# Tuning a minibinder against a Leptospira HPt domain-containing protein

The target, an HPt domain-containing protein from Leptospira: MLVDWNRLDSLKQGDDEEEAAWLREMVESLLTNMEVRVNNIAHFTKEKKDAELQAELHQTKGVSANFGLEDLRALVAEAEQKLKSGDVNVSYILTLKIPEIWKSTKEELKKKFGI

The starting minibinder, 93 residues long: SSLSKEARELKEEILVLSEEIFAIGEEIINLYLKGVLDYEKYEEAKELIEEALKLIKEFKKLADKKSEDYKEIDRVHKAVLRYRKFHREIFEN

The two are predicted to dock like this:
């Protein structure tokens, strides 16, 4: 599932317009920041900067979990785990799939919030 | 408005505190999205939130639940609780 909408909606403290507007603004900020993270992951993979890659994967996992980006969370979690265990080439293969999953996730978020 | 003097003073204090809570809250969220956990800002926000919630409780005892002032403070109350929930989720795990 690209987005766990129940998890994402749970960030609100009700269904009134002010809460909906706040969540939309949060998602706009998420879109901007996640784009940078996905680009950093691709860069660190290409340059074989394993320490930086591990840190970026870890942070991407945390943010994805909090916002219900489940497919992205699962992929980055596996890539992080492989990197930490020394399976570096397997981690790189997994990270190459991240841009496609992010593109799909981004499109779902934009459609839902009218961005 | 038809608020008592006490309720009006509480509302003013609540609104001042809420502006600070919202500003710090947005800073915390933006830092978090960039991968930074600022524990000093978290503690500051927590103190302001606890004070605002106390004042909101007192205001709600004094104000007519059907008044526009009550409805305004109730919206602030929800927003304050939302920041508290989000901060706890990102700082306490």
């Amino acid at each position: 599932m690209l987005v766990d909408w129940n998890r994402l909606d749970s960030l609100k403290q009700g269904d009134d317009e002010e809460e909906a507007a706040w969540l939309r603004e949060m998602v706009e900020s998420l879109l901007t920041n996640m784009e940078v993270r996905v680009n950093n992951i691709a860069h660190f993979t290409k340059e074989k900067k394993d320490a930086e890659l591990q840190a970026e994967l870890h942070q991407t996992k945390g943010v994805s979990a909090n916002f219900g980006l489940e497919d992205l969370r699962a992929l980055v979690a596996e890539a992080e785990q492989k990197l930490k265990s020394g399976d570096v080439n397997v981690s790189y293969i997994l990270t190459l799939k991240i841009p496609e999953i992010w593109k799909s996730t981004k499109e779902e978020l934009k459609k839902k919030f009218g961005i | 408005s038809s608020l008592s003097k006490e309720a009006r003073e509480l509302k003013e204090e609540i609104l001042v505190l809420s502006e600070e809570i919202f500003a710090i809250g947005e800073e915390i969220i933006n830092l978090y999205l960039k991968g930074v956990l600022d524990y000093e800002k978290y503690e500051e926000a927590k103190e302001l939130i606890e004070e605002a919630l106390k004042l909101i409780k007192e205001f709600k005892k004094l104000a007519d639940k059907k008044s526009e002032d009550y409805k305004e403070i109730d919206r602030v109350h929800k927003a304050v609780l939302r920041y508290r929930k989000f901060h706890r989720e990102i700082f306490e795990n």

The target site is mostly helical. It offers hydrophobic residues, including Trp22, Met26, Val63 and Phe67, along with a loop bearing Lys12, Gln13 and Asp16, followed by the acidic Glu18 and Glu19. The binder faces it with helices 1 and 3, and all mutations are in the binder. Every structure and effect on binding here is computed, not measured in a laboratory.

## Step 1

Is p.Ser18Lys + p.Glu26Asn + p.Lys78Arg predicted to bind more tightly than the starting design? Yes, far more tightly, and all three mutations are kept.

On helix 1, Asn26 hydrogen-bonds to target Trp22 and rests against target Met26, whereas glutamate only grazed the tryptophan. On helix 3, Arg78 retains the salt bridge to target Asp16 and adds packing and a backbone hydrogen bond with target Gln13. Binder position 18 makes no lasting contact either way. The new hydrogen bonds plausibly help, but no mutation can be credited alone.

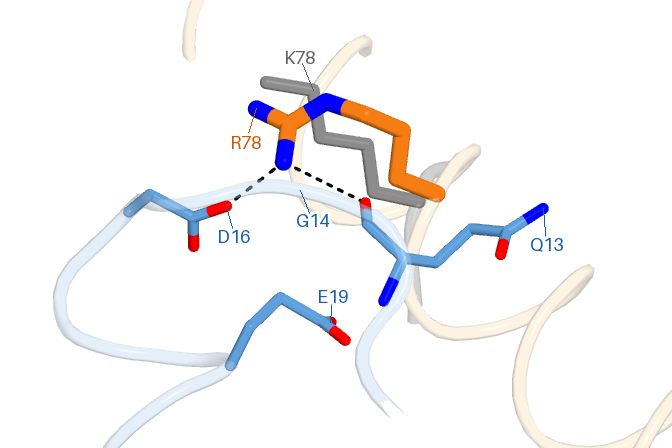
p.Lys78Arg, with the old side chain gray, the new one orange, and target Gln13, Gly14, Asp16 and Glu19 blue. Only one of the repeated predictions is pictured each time, with dashes for its possible hydrogen bonds; a bond that most other predictions lack is treated as absent in the text.

## Step 2

Is p.Phe22Tyr + p.Asn30Thr + p.Arg82Glu predicted to bind better than the best design so far? No, far worse, and it is dropped.

The variant cannot be placed reliably on the target. Binder Arg82, on helix 3, paired with target Glu19, so a glutamate there may be repelled. Binder Asn30 hydrogen-bonded to target Ser29, while binder Phe22 had no consistent contact.

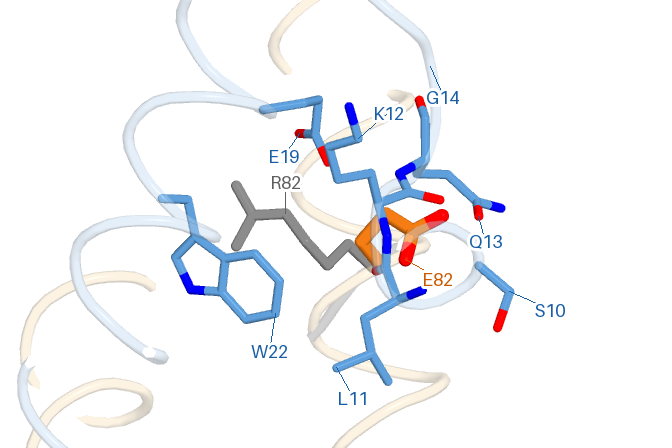
p.Arg82Glu overlaid on the earlier pose, near target Gln13, Glu19 and Trp22.

## Step 3

Where does p.Tyr32Gln + p.Leu33Trp + p.Tyr83Val stand in predicted binding? Far behind the best design so far.

No dependable complex emerges. On helix 1, Tyr32 hydrogen-bonded to target Gly62 and Asn66, and Leu33 nestled among target Leu30, Val63 and Phe67. Tryptophan may be too bulky there, while valine may not reach target Trp22 as binder Tyr83 did.

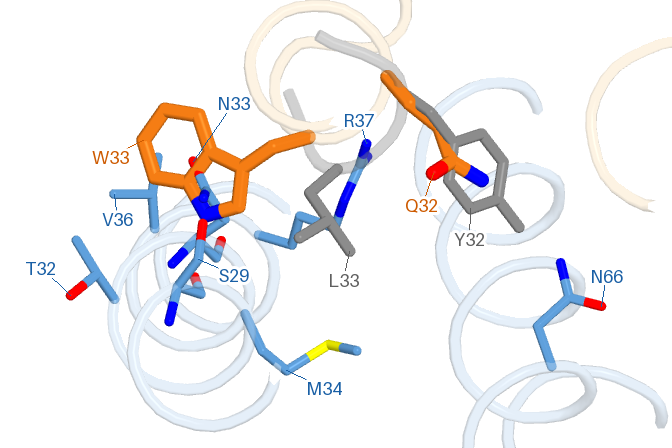
p.Leu33Trp + p.Tyr32Gln overlaid on the earlier pose, near target Ser29, Asn33, Arg37 and Asn66.

## Step 4

In what direction, if any, does p.Leu33Tyr + p.Arg75His + p.Leu81Tyr move predicted binding? Sharply downward.

The binder's placement is uncertain. A large ring again replaces its Leu33, suggesting crowding, but its Arg75, which lay against target Asp16, and its Leu81, which skimmed target Gln13, change too.

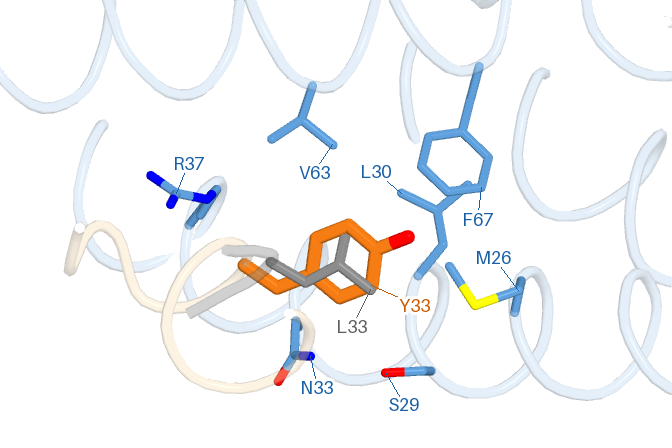
p.Leu33Tyr with target Leu30, Asn33, Val63 and Phe67.

## Step 5

For p.Phe86Val, which way does any change in binding go? Upward: predicted binding improves, and the mutation is kept.

On helix 3, phenylalanine touched target Leu11, Trp22, Asn66 and Phe67, whereas valine keeps only Trp22. However, binder Leu81 now meets target Gln13, and binder Lys85 reaches target Ser10 and Leu11. The smaller side chain may let the helix settle against the target loop.

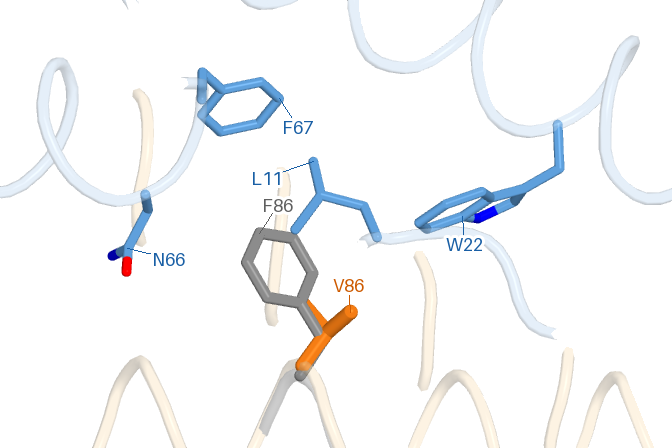
p.Phe86Val with target Leu11, Trp22, Asn66 and Phe67.

## Step 6

Is p.Ile29Met + p.Arg82Phe + p.Glu89Trp expected to bind more tightly than the best design so far? No, much less tightly.

The aromatic replacements find hydrophobic contacts but give up the salt bridges from binder Arg82 to target Glu19 and from binder Glu89 to target Arg7. On helix 1, Met29 keeps isoleucine's contact with target Met26 but loses target Trp22. The binder shifts and sheds hydrogen bonds along that helix, losses the new packing apparently cannot repay.

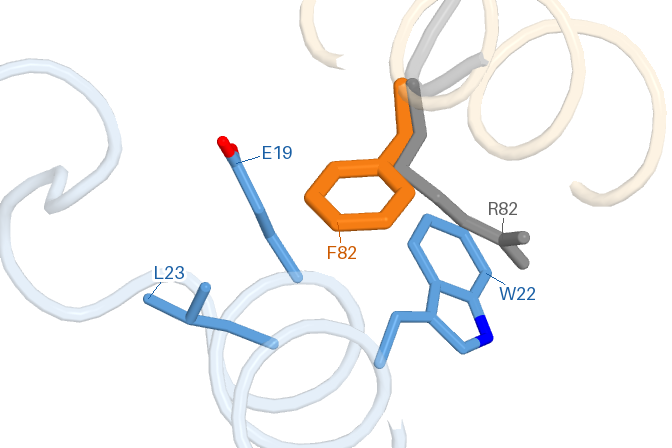
p.Arg82Phe with target Glu19, Trp22 and Leu23, the old binder overlaid on the new pose.

## Step 7

Is p.Ile29Val + p.Asn30Met + p.Glu89Gln predicted to be the better binder? No, it is comparable and is not adopted.

Binder Val29 loses target Trp22 but still touches target Met26. Binder Met30 trades a hydrogen bond to target Ser29 for packing, and binder Gln89 holds target Arg7 by a hydrogen bond instead of a salt bridge. These exchanges may be individually mild or may cancel.

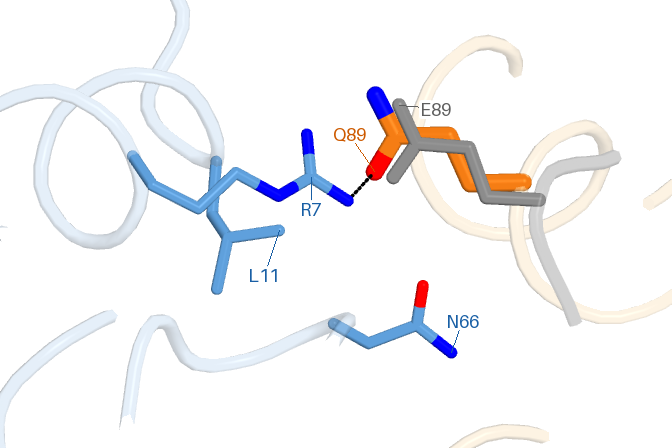
p.Glu89Gln with target Arg7, Leu11 and Asn66.

## Step 8

Where do the predictions put p.Asn30Ser + p.Lys34Arg + p.Arg82Asn? Far behind the best design so far.

No trustworthy arrangement is found. Asparagine lacks the reach and charge that binder Arg82 offered target Glu19, a likely cost. Changes to binder Asn30, the partner of target Ser29, and to the peripheral binder Lys34 may also contribute.

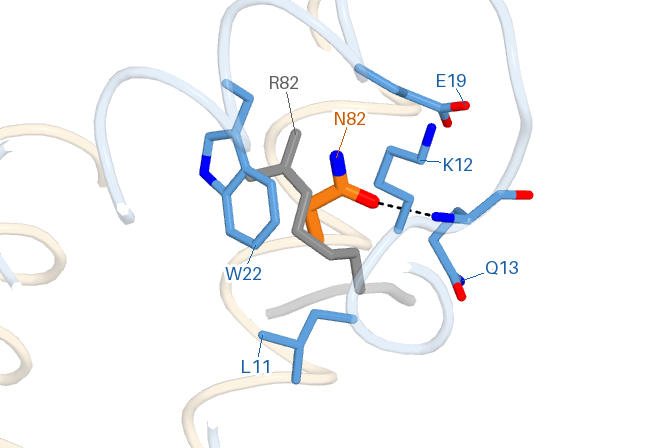
p.Arg82Asn with target Gln13, Glu19 and Trp22.

## Step 9

Which way, if at all, does p.Tyr32Ala + p.Ala79Arg + p.Glu89His move computed binding? Steeply downward.

The modelled complex is unreliable. Alanine removes the binder ring that lay on target Val63, arginine adds bulk near target Glu19, and histidine is unlikely to replace the salt bridge to target Arg7.

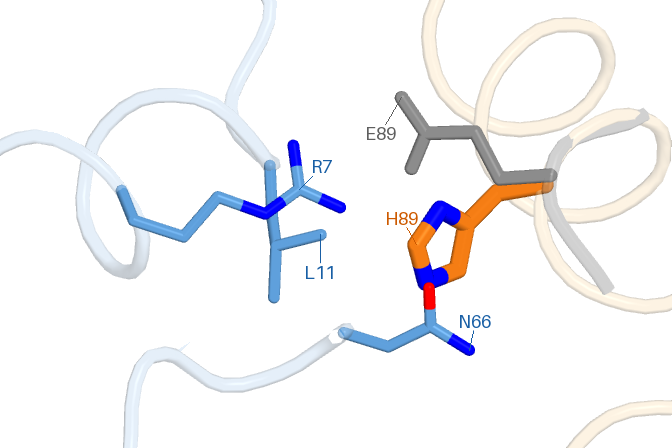
p.Glu89His overlaid on the earlier pose, near target Arg7, Leu11 and Asn66.

## Step 10

For p.Arg75Pro + p.Leu81Ile + p.Glu89Gln, what is the direction of any change? Upward: predicted binding improves, and all three carry forward.

Binder Pro75 leans on target Glu18, where arginine formed a salt bridge. Binder Ile81 keeps the contact with target Gln13, and binder Gln89 again swaps its salt bridge with target Arg7 for a hydrogen bond. These contacts do not explain the gain.

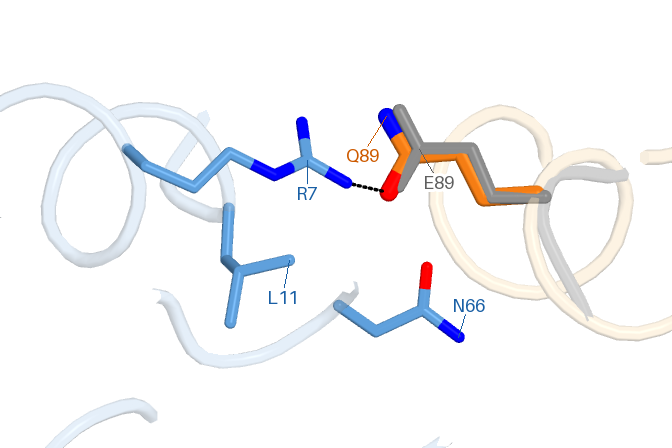
p.Glu89Gln beside target Arg7, Leu11 and Asn66.

## Step 11

Is p.Ile29Glu predicted to bind more tightly than the best design so far? No, far less tightly.

Isoleucine sat against target Trp22 and Met26, whereas glutamate finds no stable partner. The binder moves, losing hydrogen bonds to target Trp22, Ser29 and Gly62. Burying a charge on this hydrophobic patch is probably too costly.

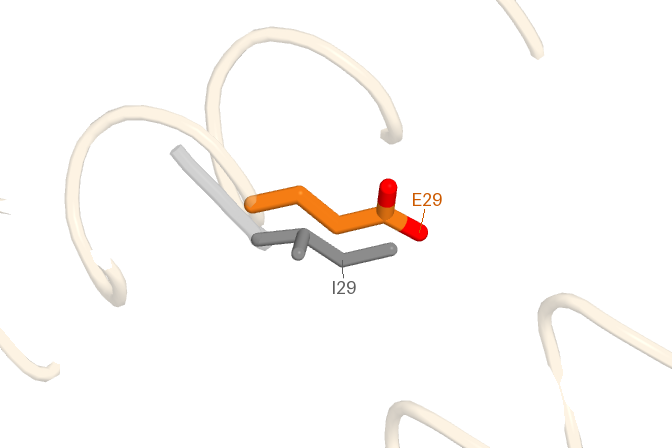
p.Ile29Glu, the old binder overlaid on the new pose, with no target residue near enough to draw.

## Step 12

Is p.Lys85Arg predicted to be the better binder? No, it is comparable, so lysine stays.

Both side chains hydrogen-bond to target Gln13 and the backbone of target Ser10 and Lys12. Arginine adds a bond to the backbone of target Leu11, perhaps offset by losses elsewhere, including that between binder Gln89 and target Arg7.

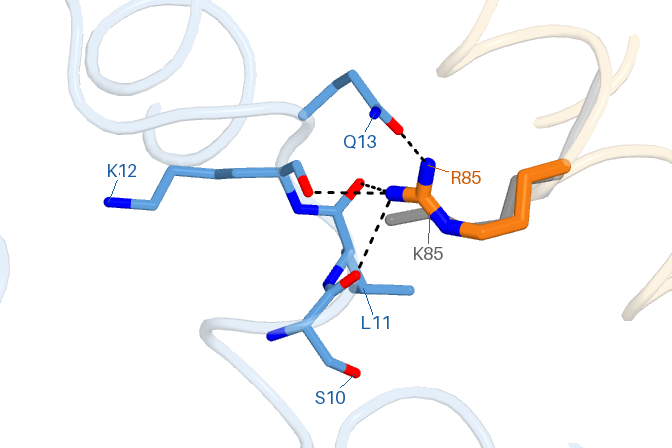
p.Lys85Arg with target Ser10, Leu11, Lys12 and Gln13.

## Step 13

Where does p.Asn26Gly + p.Tyr83Met + p.Lys85Glu stand in predicted binding? Far behind the best design so far.

Binder Gly26 loses the hydrogen bond to target Trp22, although binder Met83 still touches that ring. Binder Glu85 lets go of the target loop, presumably because a carboxylate cannot donate hydrogen bonds to backbone carbonyls. The salt bridge from binder Arg78 to target Asp16 also disappears.

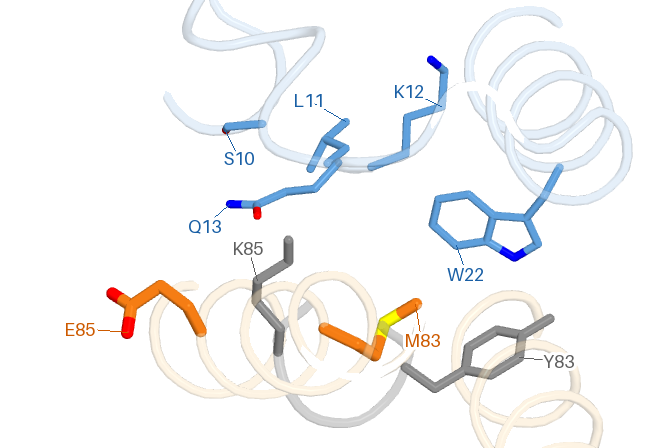
p.Lys85Glu + p.Tyr83Met with target Ser10, Lys12, Gln13 and Trp22.

## Step 14

In what direction, if any, does p.Gly35Gln + p.Arg82Tyr + p.Gln89His move predicted binding? Far downward.

The variant has no convincing position on the target. Tyrosine cannot form arginine's salt bridge with target Glu19. Replacing the binder's flexible loop residue Gly35, or its Gln89 opposite target Arg7, could add to the damage.

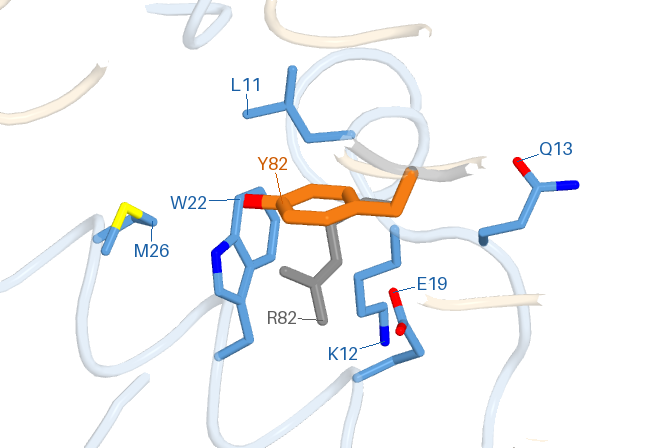
p.Arg82Tyr overlaid on the earlier pose, near target Gln13, Glu19, Trp22 and Met26.

## Step 15

For p.Arg82Ala, which way does any change go? Downward: predicted binding deteriorates greatly.

This mutation alone leaves the docking uncertain. Arginine both paired with target Glu19 and lay along target Lys12, Gln13 and Trp22. A need for length and positive charge together would fit every replacement tried here.

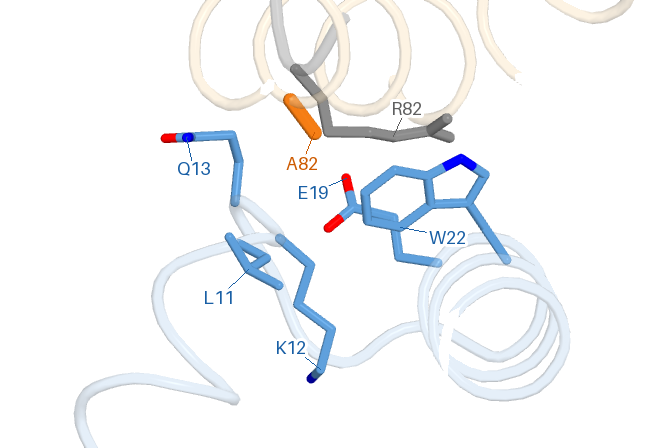
p.Arg82Ala with target Lys12, Gln13, Glu19 and Trp22.

## Step 16

Is p.Leu33Ser + p.Ala79Lys + p.Gln89Tyr expected to bind more tightly than the best design so far? No, much less tightly.

No clear binding mode appears. Small, polar serine probably cannot reproduce leucine's packing against target Leu30 and Phe67, though the larger side chains introduced near target Glu19 and Arg7 may share the blame.

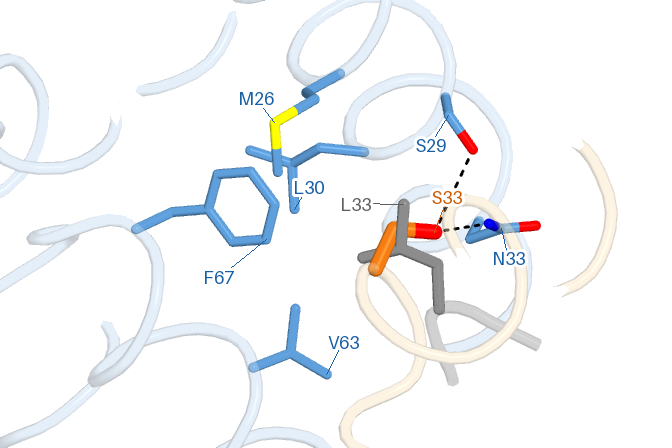
p.Leu33Ser with target Ser29, Leu30, Asn33 and Phe67.

## Step 17

Is p.Ile29Arg + p.Ala79Glu + p.Arg82Val predicted to be the better binder? No, it is far worse.

The complex is poorly defined, and each mutation is suspect. Arginine brings charge to target Trp22 and Met26, glutamate puts an acid near target Glu19, and valine removes that residue's salt bridge.

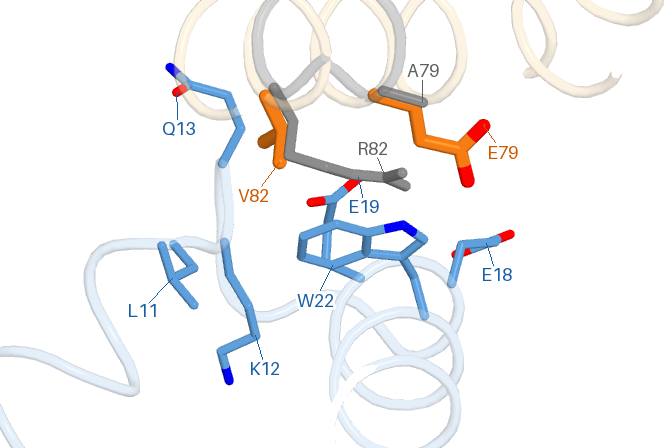
p.Arg82Val + p.Ala79Glu overlaid on the earlier pose, near target Glu18, Glu19 and Trp22.

## Step 18

Where does p.Asn30Thr stand in predicted binding? Level with the best design so far, so asparagine stays.

Threonine only brushes target Ser29, to which asparagine hydrogen-bonded. That bond appears to contribute little, perhaps because water can replace it.

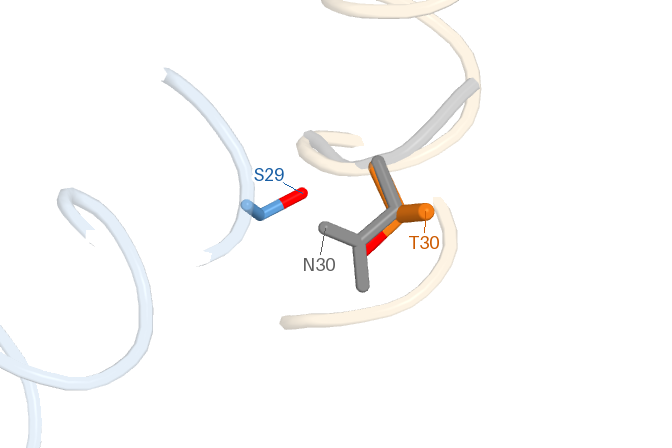
p.Asn30Thr with target Ser29.

## What the target wants

The best design overall combines steps 1, 5 and 10 and is predicted to bind far better than the start, with a confidently modelled interface: SSLSKEARELKEEILVLKEEIFAIGNEIINLYLKGVLDYEKYEEAKELIEEALKLIKEFKKLADKKSEDYKEIDPVHRAVIRYRKVHRQIFEN

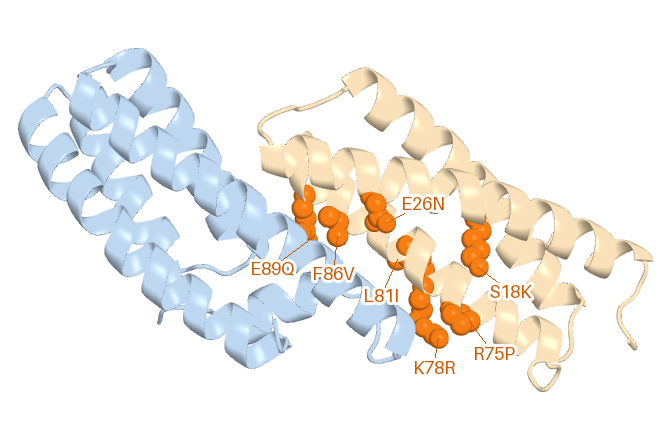
The final complex, with the target pale blue, the binder pale orange, and side chains that differ from the start as orange spheres.

On binder helix 1, the predictions favor a hydrophobic residue at position 29 against target Trp22 and Met26, with Asn26 hydrogen-bonding alongside. They also appear to favor the binder's hydrogen-bonding ring at Tyr32 and its medium-sized Leu33, although positions 26, 32 and 33 change only in combinations. Binder position 30 is more forgiving.

On binder helix 3, the clearest preference is Arg82, facing target Glu19 and Trp22. Around it, the favored binders use Arg78 toward target Asp16, lysine or arginine at 85 toward the loop backbone, valine rather than phenylalanine at 86, and glutamine or glutamate at 89 toward target Arg7.

The predictions argue most directly against replacing binder Arg82 or putting a charge at position 29. Less certainly, they discourage bulky or small polar residues at 33, charges at 79 and an acid at 85.